# Substitutions in a minibinder against a Bacillota AIG2-like protein

The starting design is a 70-residue helical minibinder directed at a gamma-glutamylcyclotransferase AIG2-like domain-containing protein from Bacillota.

Target sequence: MLKKVFVYGSLRTDMFNYEKYLKDQVLESIQAKIKGNLFHIENKGYPAIFDGNSEIMGEVFTFKDFSKSIQTLDDMENFNPESPESSEYIRLRTTAYLSNGHTEEVYYYHYNPKASLNADDQLISVDSGDWLEYMLQTVE

Starting binder sequence: EKPLTKREKKLLMAYILLFIRAYGDNEAAIAIYERLKNEDISQEQLERLVEEAGKHPEFVEYMRRVLRKH

This is the structural model for those sequences.
């Protein structure tokens, strides 16, 4: 049973939403990469992953109470397991390549282009695969 | 009320600049950007400033999402 989640946006350590929602539940964080193509959703201010062969930078979390934590994450990502096709993001599995040289199967939240609430999203490619770097470059 | 760190200010300023790029100039967005740049404000002060921008519903909704959840 998977008990690990890859985060790549506002839930990374030292971001506001990590501190507010996850800090007390995260046991361990490790730098990692997954395969995919990364975008910034201009009208919403947060990132989106599509299928692809690029590298996406992020972190893999383990949790004290995975069942509670995944419920919190599903709510934050607007993922409804009973209606995945209408969800803003869909929780999927992928392989994470950890900075310690190991790989793990992890959950992550994949953008759902079929959702009606995503229909007017304005997507900008983040070619580096690092959303935090993309954000920080804006004010440099 | 603890002041925002330099890193937190930088990320919030980035959120606001990207809002302006997406939606165009917005007097509330510009004012809050200048407060973040020039003053040591707390997250609680920022949230109050955002909520006081109620005549700018697109900006308020955007900031609520980036400050609280997607």
């Amino acid at each position: 049973m998977l008990k690990k989640v890859f985060v790549y946006g506002s839930l990374r350590t030292d971001m506001f939403n990590y501190e507010k929602y996850l800090k007390d539940q995260v046991l361990e964080s490790i730098q990692a990469k997954i395969k995919g193509n990364l975008f910034h959703i201009e009208n919403k201010g947060y990132p989106a992953i599509f299928d692809g062969n690029s590298e996406i930078m992020g972190e893999v979390f383990t949790f004290k109470d995975f069942s509670k934590s995944i419920q919190t994450l599903d709510d934050m990502e607007n993922f409804n397991p009973e209606s995945p096709e209408s969800s803003e993001y869909i929780r999927l599995r992928t392989t994470a390549y950890l900075s310690n040289g190991h790989t793990e199967e992890v959950y992550y939240y994949h953008y759902n282009p079929k959702a009606s609430l995503n229909a007017d999203d304005q997507l900008i490619s983040v070619d580096s695969g690092d959303w935090l770097e993309y954000m920080l470059q804006t004010v440099e | 009320e603890k002041p925002l760190t330099k890193r937190e200010k930088k990320l919030l300023m980035a959120y606001i600049l990207l809002f302006i790029r997406a939606y165009g100039d917005n007097e509330a967005a510009i004012a809050i950007y200048e407060r973040l740049k020039n003053e040591d404000i707390s997250q609680e002060q920022l949230e109050r400033l955002v909520e006081e921008a109620g005549k700018h519903p697109e900006f308020v909704e955007y900031m609520r999402r980036v400050l609280r959840k997607h």

All structures and changes in binding described here are computed predictions, not measurements.

Binder helix 1 supplies most of the interface, running from target Met15 and Phe16, along the target helix spanning Trp131 to Val139, to the loop at target Glu42 and Asn43. Binder helix 4 lies against target Asn43 to Gly45, and the binder's tail reaches target Met76 and Glu77. Each round modifies the template, the highest-ranked design at that point, and is compared with it. Substitutions are always in the binder.

## Round 1: Ala14→Leu

Ala14→Leu is predicted to impair binding severely. In the template, this helix 1 alanine sits against target Met135 and Thr138. The variant cannot be placed reliably on the target, which suggests that a space suited to a methyl group cannot take leucine. Alanine is retained.

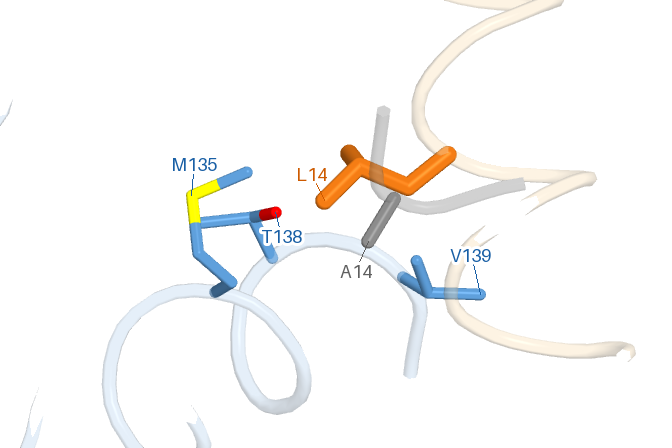
Ala14→Leu near target Met135, Thr138 and Val139, with the old side chain in gray, the new one in orange and target residues in blue. Each close-up shows one of several predicted models, with close polar atoms joined by dashes; the description keeps to bonds found in a majority of the models.

## Round 2: Gln43→Leu

With Gln43→Leu, predicted affinity is higher. Glutamine, on binder helix 3, only grazes target Phe16, whereas leucine rests against it. A nonpolar side chain probably covers the aromatic ring better than a polar amide does. This variant becomes the template.

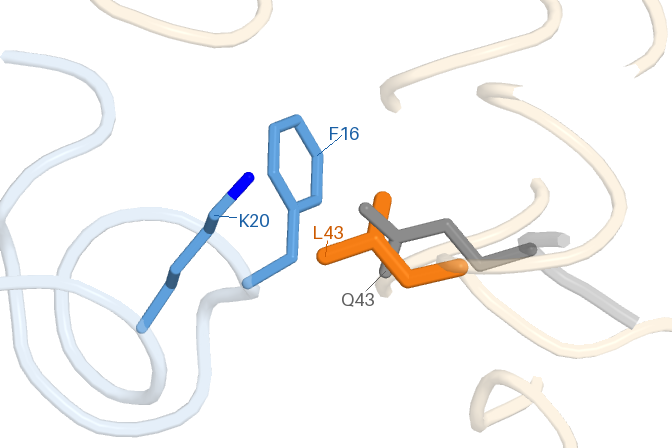
Gln43→Leu beside target Phe16 and Lys20.

## Round 3: Lys10→Tyr + Arg68→Lys

The Lys10→Tyr + Arg68→Lys variant is predicted to bind worse. Binder Lys10 forms a salt bridge with target Glu140; tyrosine lies against that residue and Val139 but offers no charge. Binder position 68 stays only marginally in contact with target Asn17, Tyr21 and Met76. The lost ion pair is a plausible cause, though the substitutions are not separated. Neither is kept.

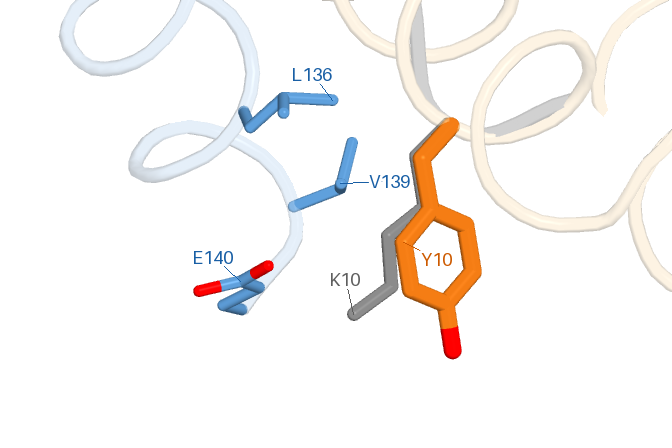
Lys10→Tyr with target Leu136, Val139 and Glu140.

## Round 4: Glu8→Met + His70→Arg

Glu8→Met + His70→Arg leaves predicted affinity about the same. Methionine stays against target Met15 and Phe16 and reaches Glu19, but gives up a hydrogen bond to the Phe16 backbone. Arginine loses the histidine's hydrogen bond to target Glu77 and merely brushes Tyr46 and Met76. New contacts from binder Arg7 and Arg65 may offset these losses. The template is unchanged.

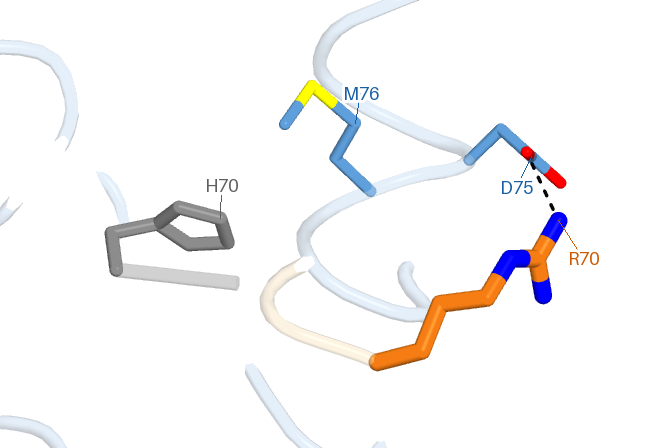
His70→Arg near target Asp75 and Met76, with the old binder laid onto the new pose.

## Round 5: Leu11→Met + Tyr15→Arg

Leu11→Met + Tyr15→Arg is expected to reduce affinity. At binder position 11, methionine gains target Leu136 but loses Phe16 and Trp131. Arginine keeps the tyrosine's contacts with target Trp131 and Met135 and hydrogen-bonds to the Gly45 backbone, yet also loses Phe16. Poorer coverage of the aromatic rings and a charge in a nonpolar patch may both contribute. The pair is set aside.

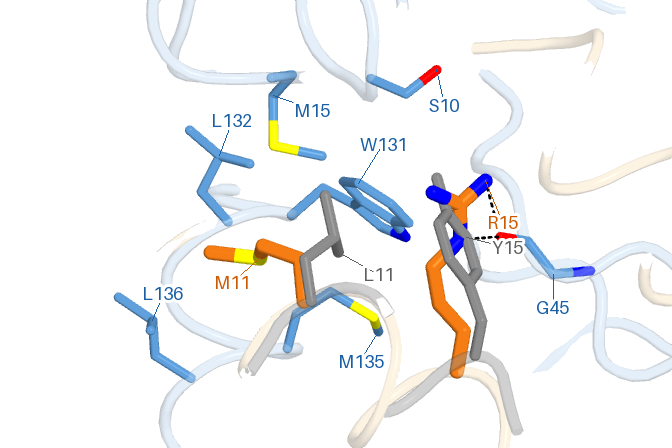
Leu11→Met + Tyr15→Arg among target Met15, Gly45, Trp131, Leu132, Met135 and Leu136.

## Round 6: Met13→Gly + Val66→Tyr

Predicted affinity is much lower for Met13→Gly + Val66→Tyr. Glycine removes the contact with target Val139 and, being flexible, may destabilize binder helix 1. Tyrosine meets target Met15 and Phe16 instead of Gly45, where valine sits, while binder Glu8 and Leu11 lose some of their contacts with that same patch. The larger ring may be crowding them. Neither substitution is carried forward.

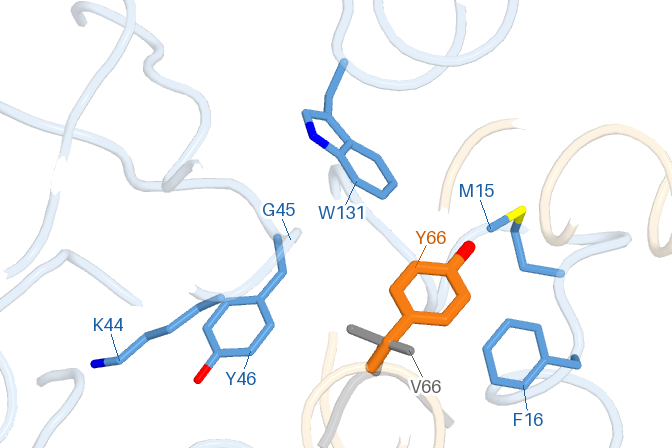
Val66→Tyr with target Met15, Phe16, Gly45 and Trp131.

## Round 7: Tyr62→Trp + His70→Ile

The Tyr62→Trp + His70→Ile variant is predicted to bind about as well as the template. Tryptophan covers target Asn43, Lys44 and Gly45 as tyrosine does. Isoleucine gives up the side-chain hydrogen bond to target Glu77 but contacts target Leu11, Leu73, Met76 and Tyr109, and its backbone bonds to target Gly9, Ser10 and Glu77. The richer tail contacts bring no net predicted gain, and the template stands.

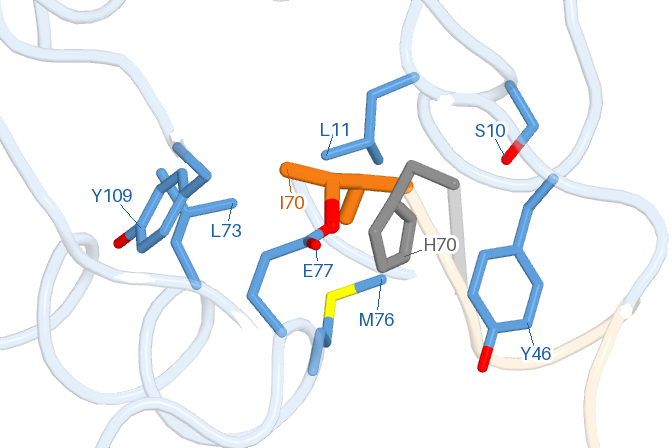
His70→Ile among target Ser10, Leu11, Leu73, Met76, Glu77 and Tyr109.

## Round 8: Tyr23→Phe + Arg68→Glu

Tyr23→Phe + Arg68→Glu is expected to give a weaker binder. Phenylalanine still touches target Asn43 but lacks the hydroxyl that bonds to its backbone. Binder Glu68 makes a main-chain hydrogen bond to target Tyr21, while binder Lys69 loses its packing against target Met76. The missing hydroxyl or a negative charge near target Asp75 could be responsible. Both substitutions are dropped.

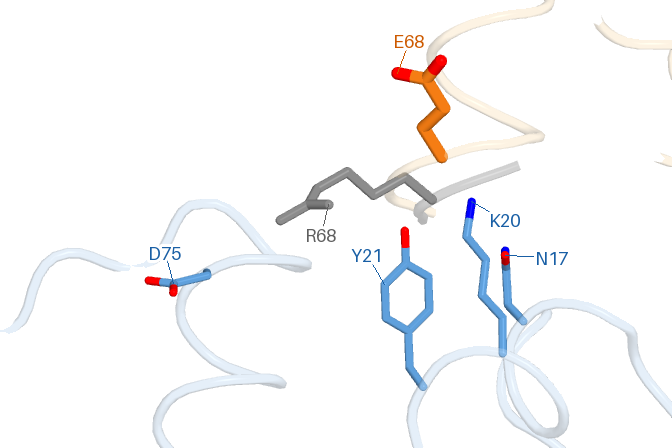
Arg68→Glu near target Asn17, Lys20, Tyr21 and Asp75.

## Round 9: Lys10→Leu + Val66→Lys

Lys10→Leu + Val66→Lys is predicted to impair binding. Leucine trades the salt bridge to target Glu140 for contact with Val139. Binder Lys66 adds a hydrogen bond to the target Lys44 backbone and reaches Tyr46, but binder Leu11 and Tyr15 lose target Met15 and Phe16, respectively. The gains apparently do not repay the losses, and the template is retained.

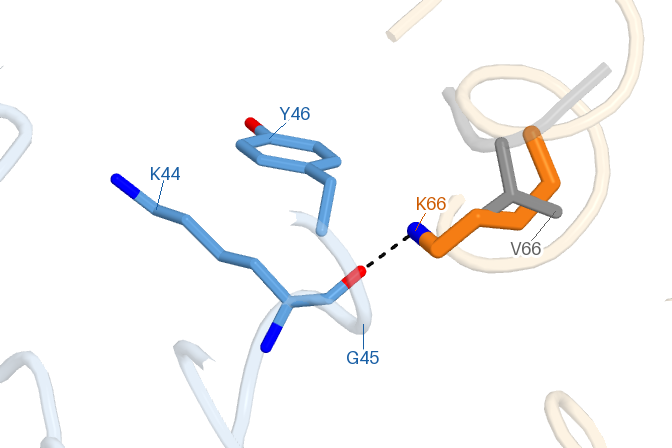
Val66→Lys beside target Lys44, Gly45 and Tyr46.

## Round 10: Leu12→Gln

The Leu12→Gln variant is expected to be a much weaker binder. Both side chains contact target Phe16, and little else changes, so the contacts alone do not explain the size of the effect. Burying an amide against the ring probably costs hydrogen bonds to water without replacing them. Leucine stays.

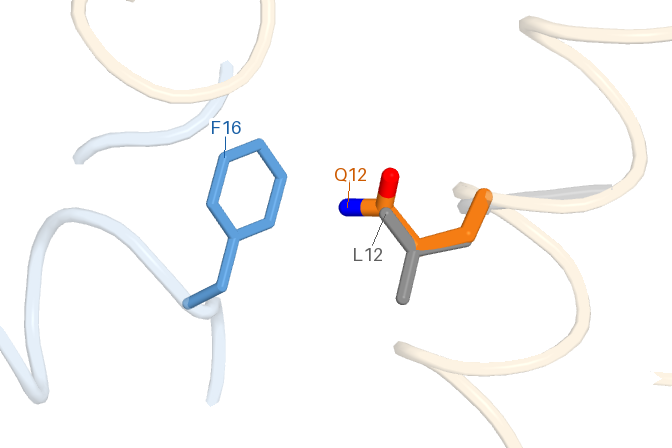
Leu12→Gln next to target Phe16.

## Round 11: Ala14→Lys + Tyr62→Ser

With Ala14→Lys + Tyr62→Ser, predicted affinity is far lower. No dependable binding arrangement emerges, so only the old contacts can be read. Lysine presumably fits poorly where alanine meets target Met135 and Thr138, and serine lacks the ring that covers target Asn43 to Gly45. Neither is adopted.

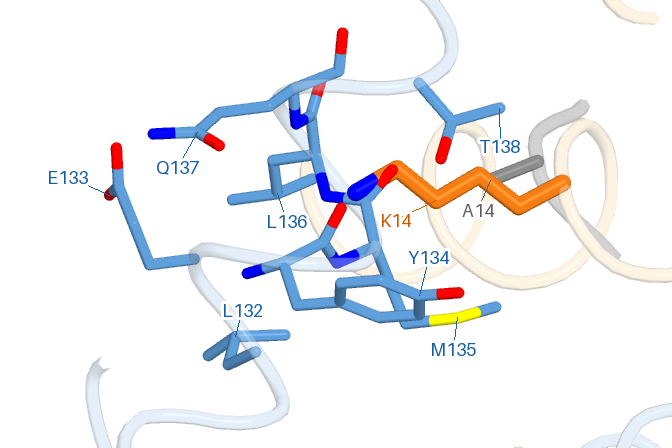
Ala14→Lys beside target Leu132 to Thr138, with the variant laid onto the earlier design's pose.

## Round 12: Ala14→Val

Ala14→Val is expected to reduce affinity sharply. As with leucine, the binder's position on the target becomes uncertain. Even this modest enlargement appears too much for the close approach to target Met135 and Thr138, and valine's β-branching also suits a helix less well. The template keeps alanine.

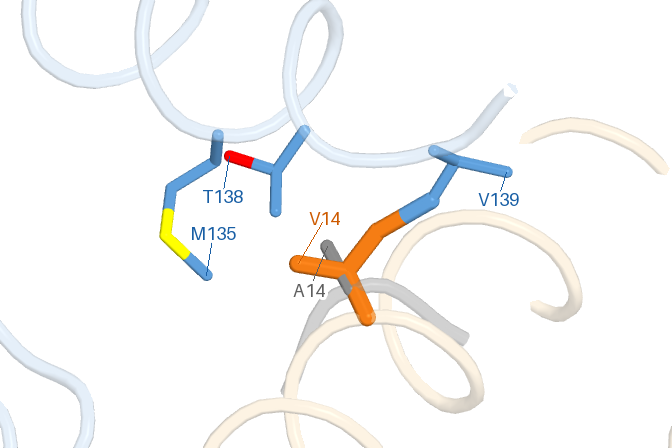
Ala14→Val with target Met135, Thr138 and Val139.

## Round 13: Tyr33→Phe + Arg68→Tyr

The Tyr33→Phe + Arg68→Tyr variant is predicted to bind far better. Where arginine only skims the surface, binder Tyr68 settles against target Tyr21 and Met76, both good partners for an aromatic ring. Binder Lys2 and Arg7 also gain packing against target Glu19 and Met15, respectively. Position 33, on binder helix 2, has no persistent target contact before or after, though an indirect contribution cannot be excluded. Both substitutions enter the template.

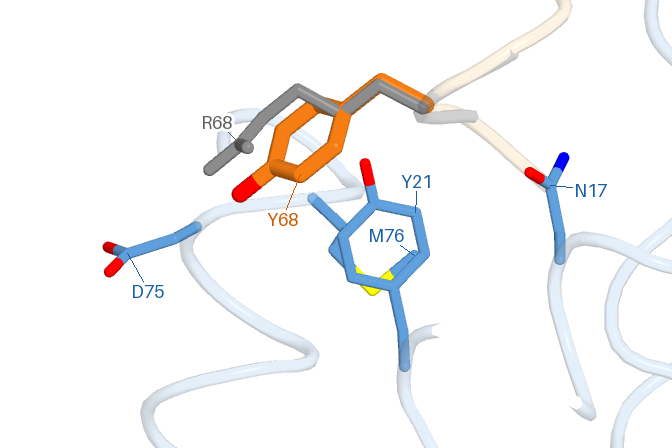
Arg68→Tyr among target Asn17, Tyr21, Asp75 and Met76.

## Round 14: Leu12→Phe + Tyr15→Asn

Predicted affinity is lower with Leu12→Phe + Tyr15→Asn. Phenylalanine preserves the leucine's contact with target Phe16. Binder Tyr15 spans target Phe16, Trp131 and Met135, whereas the short, polar asparagine reaches only Met135. Loss of that aromatic bridge is a likely explanation, although the phenylalanine may share the cost. The pair is not kept.

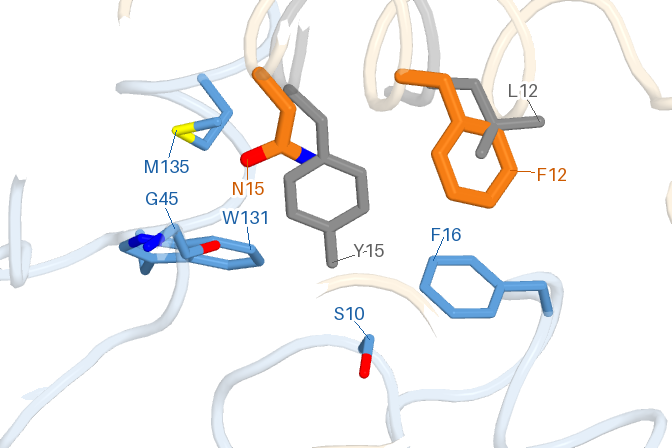
Leu12→Phe + Tyr15→Asn with target Phe16, Trp131 and Met135.

## Round 15: Glu8→Ile + Leu67→Asp

Glu8→Ile + Leu67→Asp is predicted to impair binding greatly. Isoleucine still touches target Phe16 but loses the hydrogen bond to its backbone and the contact with Met15. Aspartate gives up the leucine's contact with target Phe16, forming a salt bridge with Lys20 and a main-chain hydrogen bond to Asn17. These polar links seem a poor exchange for enclosing the ring. The template is unchanged.

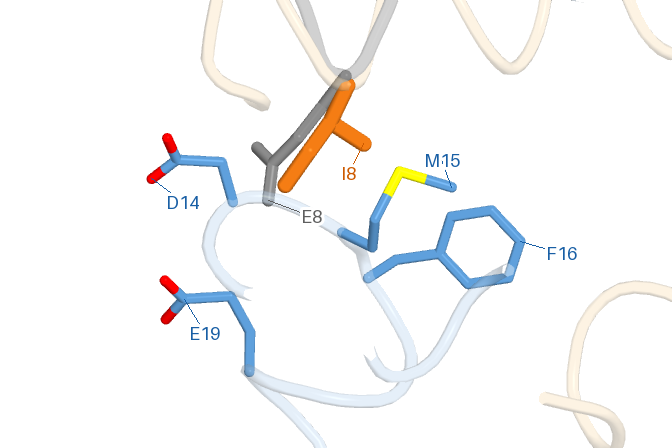
Glu8→Ile near target Asp14, Met15, Phe16 and Glu19.

## Round 16: Leu18→Asn + Arg21→Lys

Leu18→Asn + Arg21→Lys is expected to have little effect on affinity. Asparagine replaces packing against target His40, Met135 and Thr138 with hydrogen bonds to His40 and the Glu42 backbone. Lysine keeps the salt bridge to target Glu42 but not the hydrogen bond to Tyr134. A polar residue may be tolerated at binder position 18 because partners are within reach. The template stays as it is.

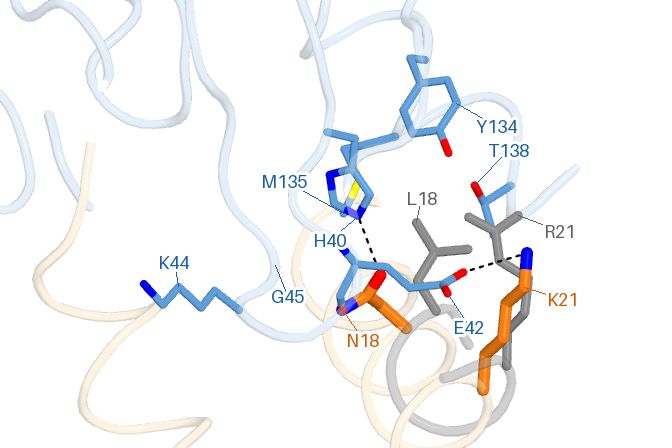
Leu18→Asn + Arg21→Lys among target His40, Glu42, Tyr134, Met135 and Thr138.

## Round 17: Tyr68→Leu

With Tyr68→Leu, the design is predicted to bind much worse. Leucine makes only glancing contact with target Tyr21 and Met76, against which tyrosine rests. Nonpolar character alone therefore seems insufficient, and the ring's reach and flat face probably matter. Tyrosine is retained.

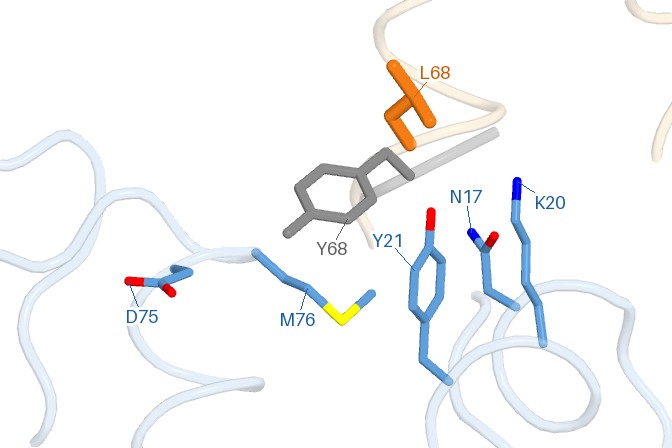
Tyr68→Leu near target Asn17, Tyr21 and Met76.

## Round 18: Tyr62→Asn

Tyr62→Asn is expected to produce a far weaker binder. Tyrosine lies across target Asn43, Lys44 and Gly45, while asparagine scarcely reaches Asn43 and Lys44. Binder Val66 also loses target Gly45. Glycine leaves the loop backbone exposed, which probably favors a broad ring, consistent with the tryptophan and serine variants. The substitution is discarded.

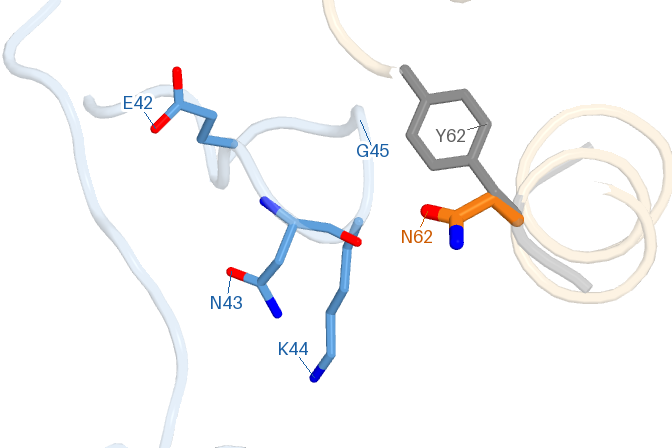
Tyr62→Asn beside target Glu42 to Gly45.

## Round 19: Leu11→His

For Leu11→His, predicted affinity is lower. Leucine nestles among target Met15, Phe16, Trp131, Leu132 and Met135, whereas histidine touches only Met15 and Leu136. The polar, rigid imidazole apparently fills this hydrophobic hollow less well. The template keeps leucine.

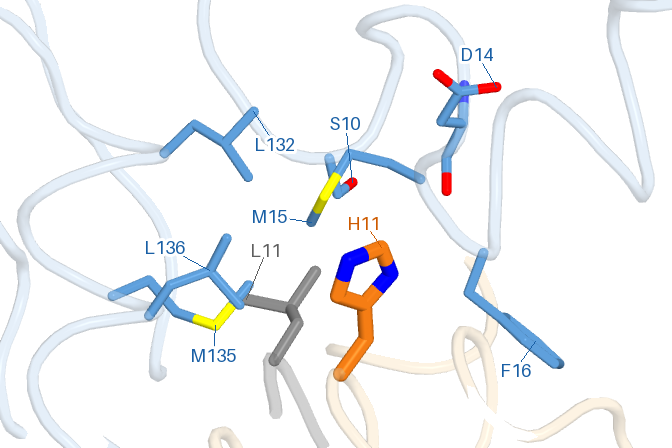
Leu11→His among target Met15, Phe16, Leu132, Met135 and Leu136.

## Tyr33→Phe + Gln43→Leu + Arg68→Tyr

The best design overall is the template from round 13, carrying Tyr33→Phe + Gln43→Leu + Arg68→Tyr. It is expected to be a much stronger binder than the starting design, and its interface is modelled with confidence.

Final binder sequence: EKPLTKREKKLLMAYILLFIRAYGDNEAAIAIFERLKNEDISLEQLERLVEEAGKHPEFVEYMRRVLYKH

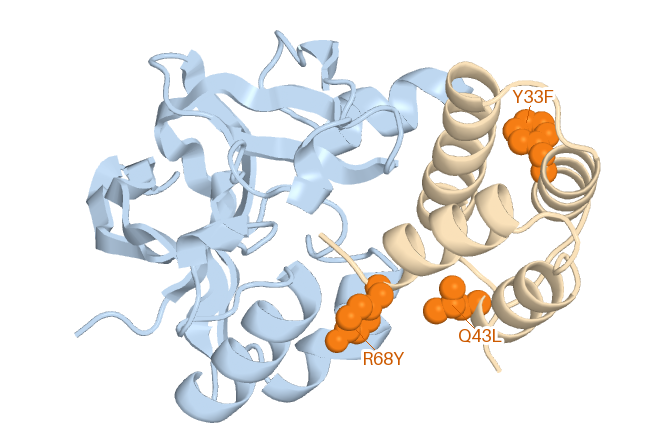
The whole final complex, with the target in pale blue, the binder in pale orange and side chains that differ from the start as orange spheres.

## What the target asks of a binder

The predictions favor nonpolar enclosure of target Phe16, here by binder Leu11, Leu12, Tyr15, Leu43 and Leu67, with Leu11 and Tyr15 extending onto target Trp131 and Met135. They favor alanine at binder position 14, close against target Met135 and Thr138. Aromatic rings are preferred at binder position 62, over target Asn43 to Gly45, and at binder position 68, against target Tyr21 and Met76.

Polar links from binder Lys10 to target Glu140 and from binder Tyr23 to target Asn43 may help, but the evidence comes from paired substitutions, and the first link is absent from the final model. Binder positions 18, 21 and 70 appear more tolerant, although position 21 is tested only with its positive charge preserved.

The predictions argue against enlarging binder position 14, placing polar or charged side chains in the hydrophobic cluster, or replacing the rings at binder positions 62 and 68 with smaller groups. Variants with a longer residue at binder position 66 also rank lower, though each carries a second substitution. Around target Phe16, the predictions favor keeping snug nonpolar packing over trading it for an extra hydrogen bond or salt bridge.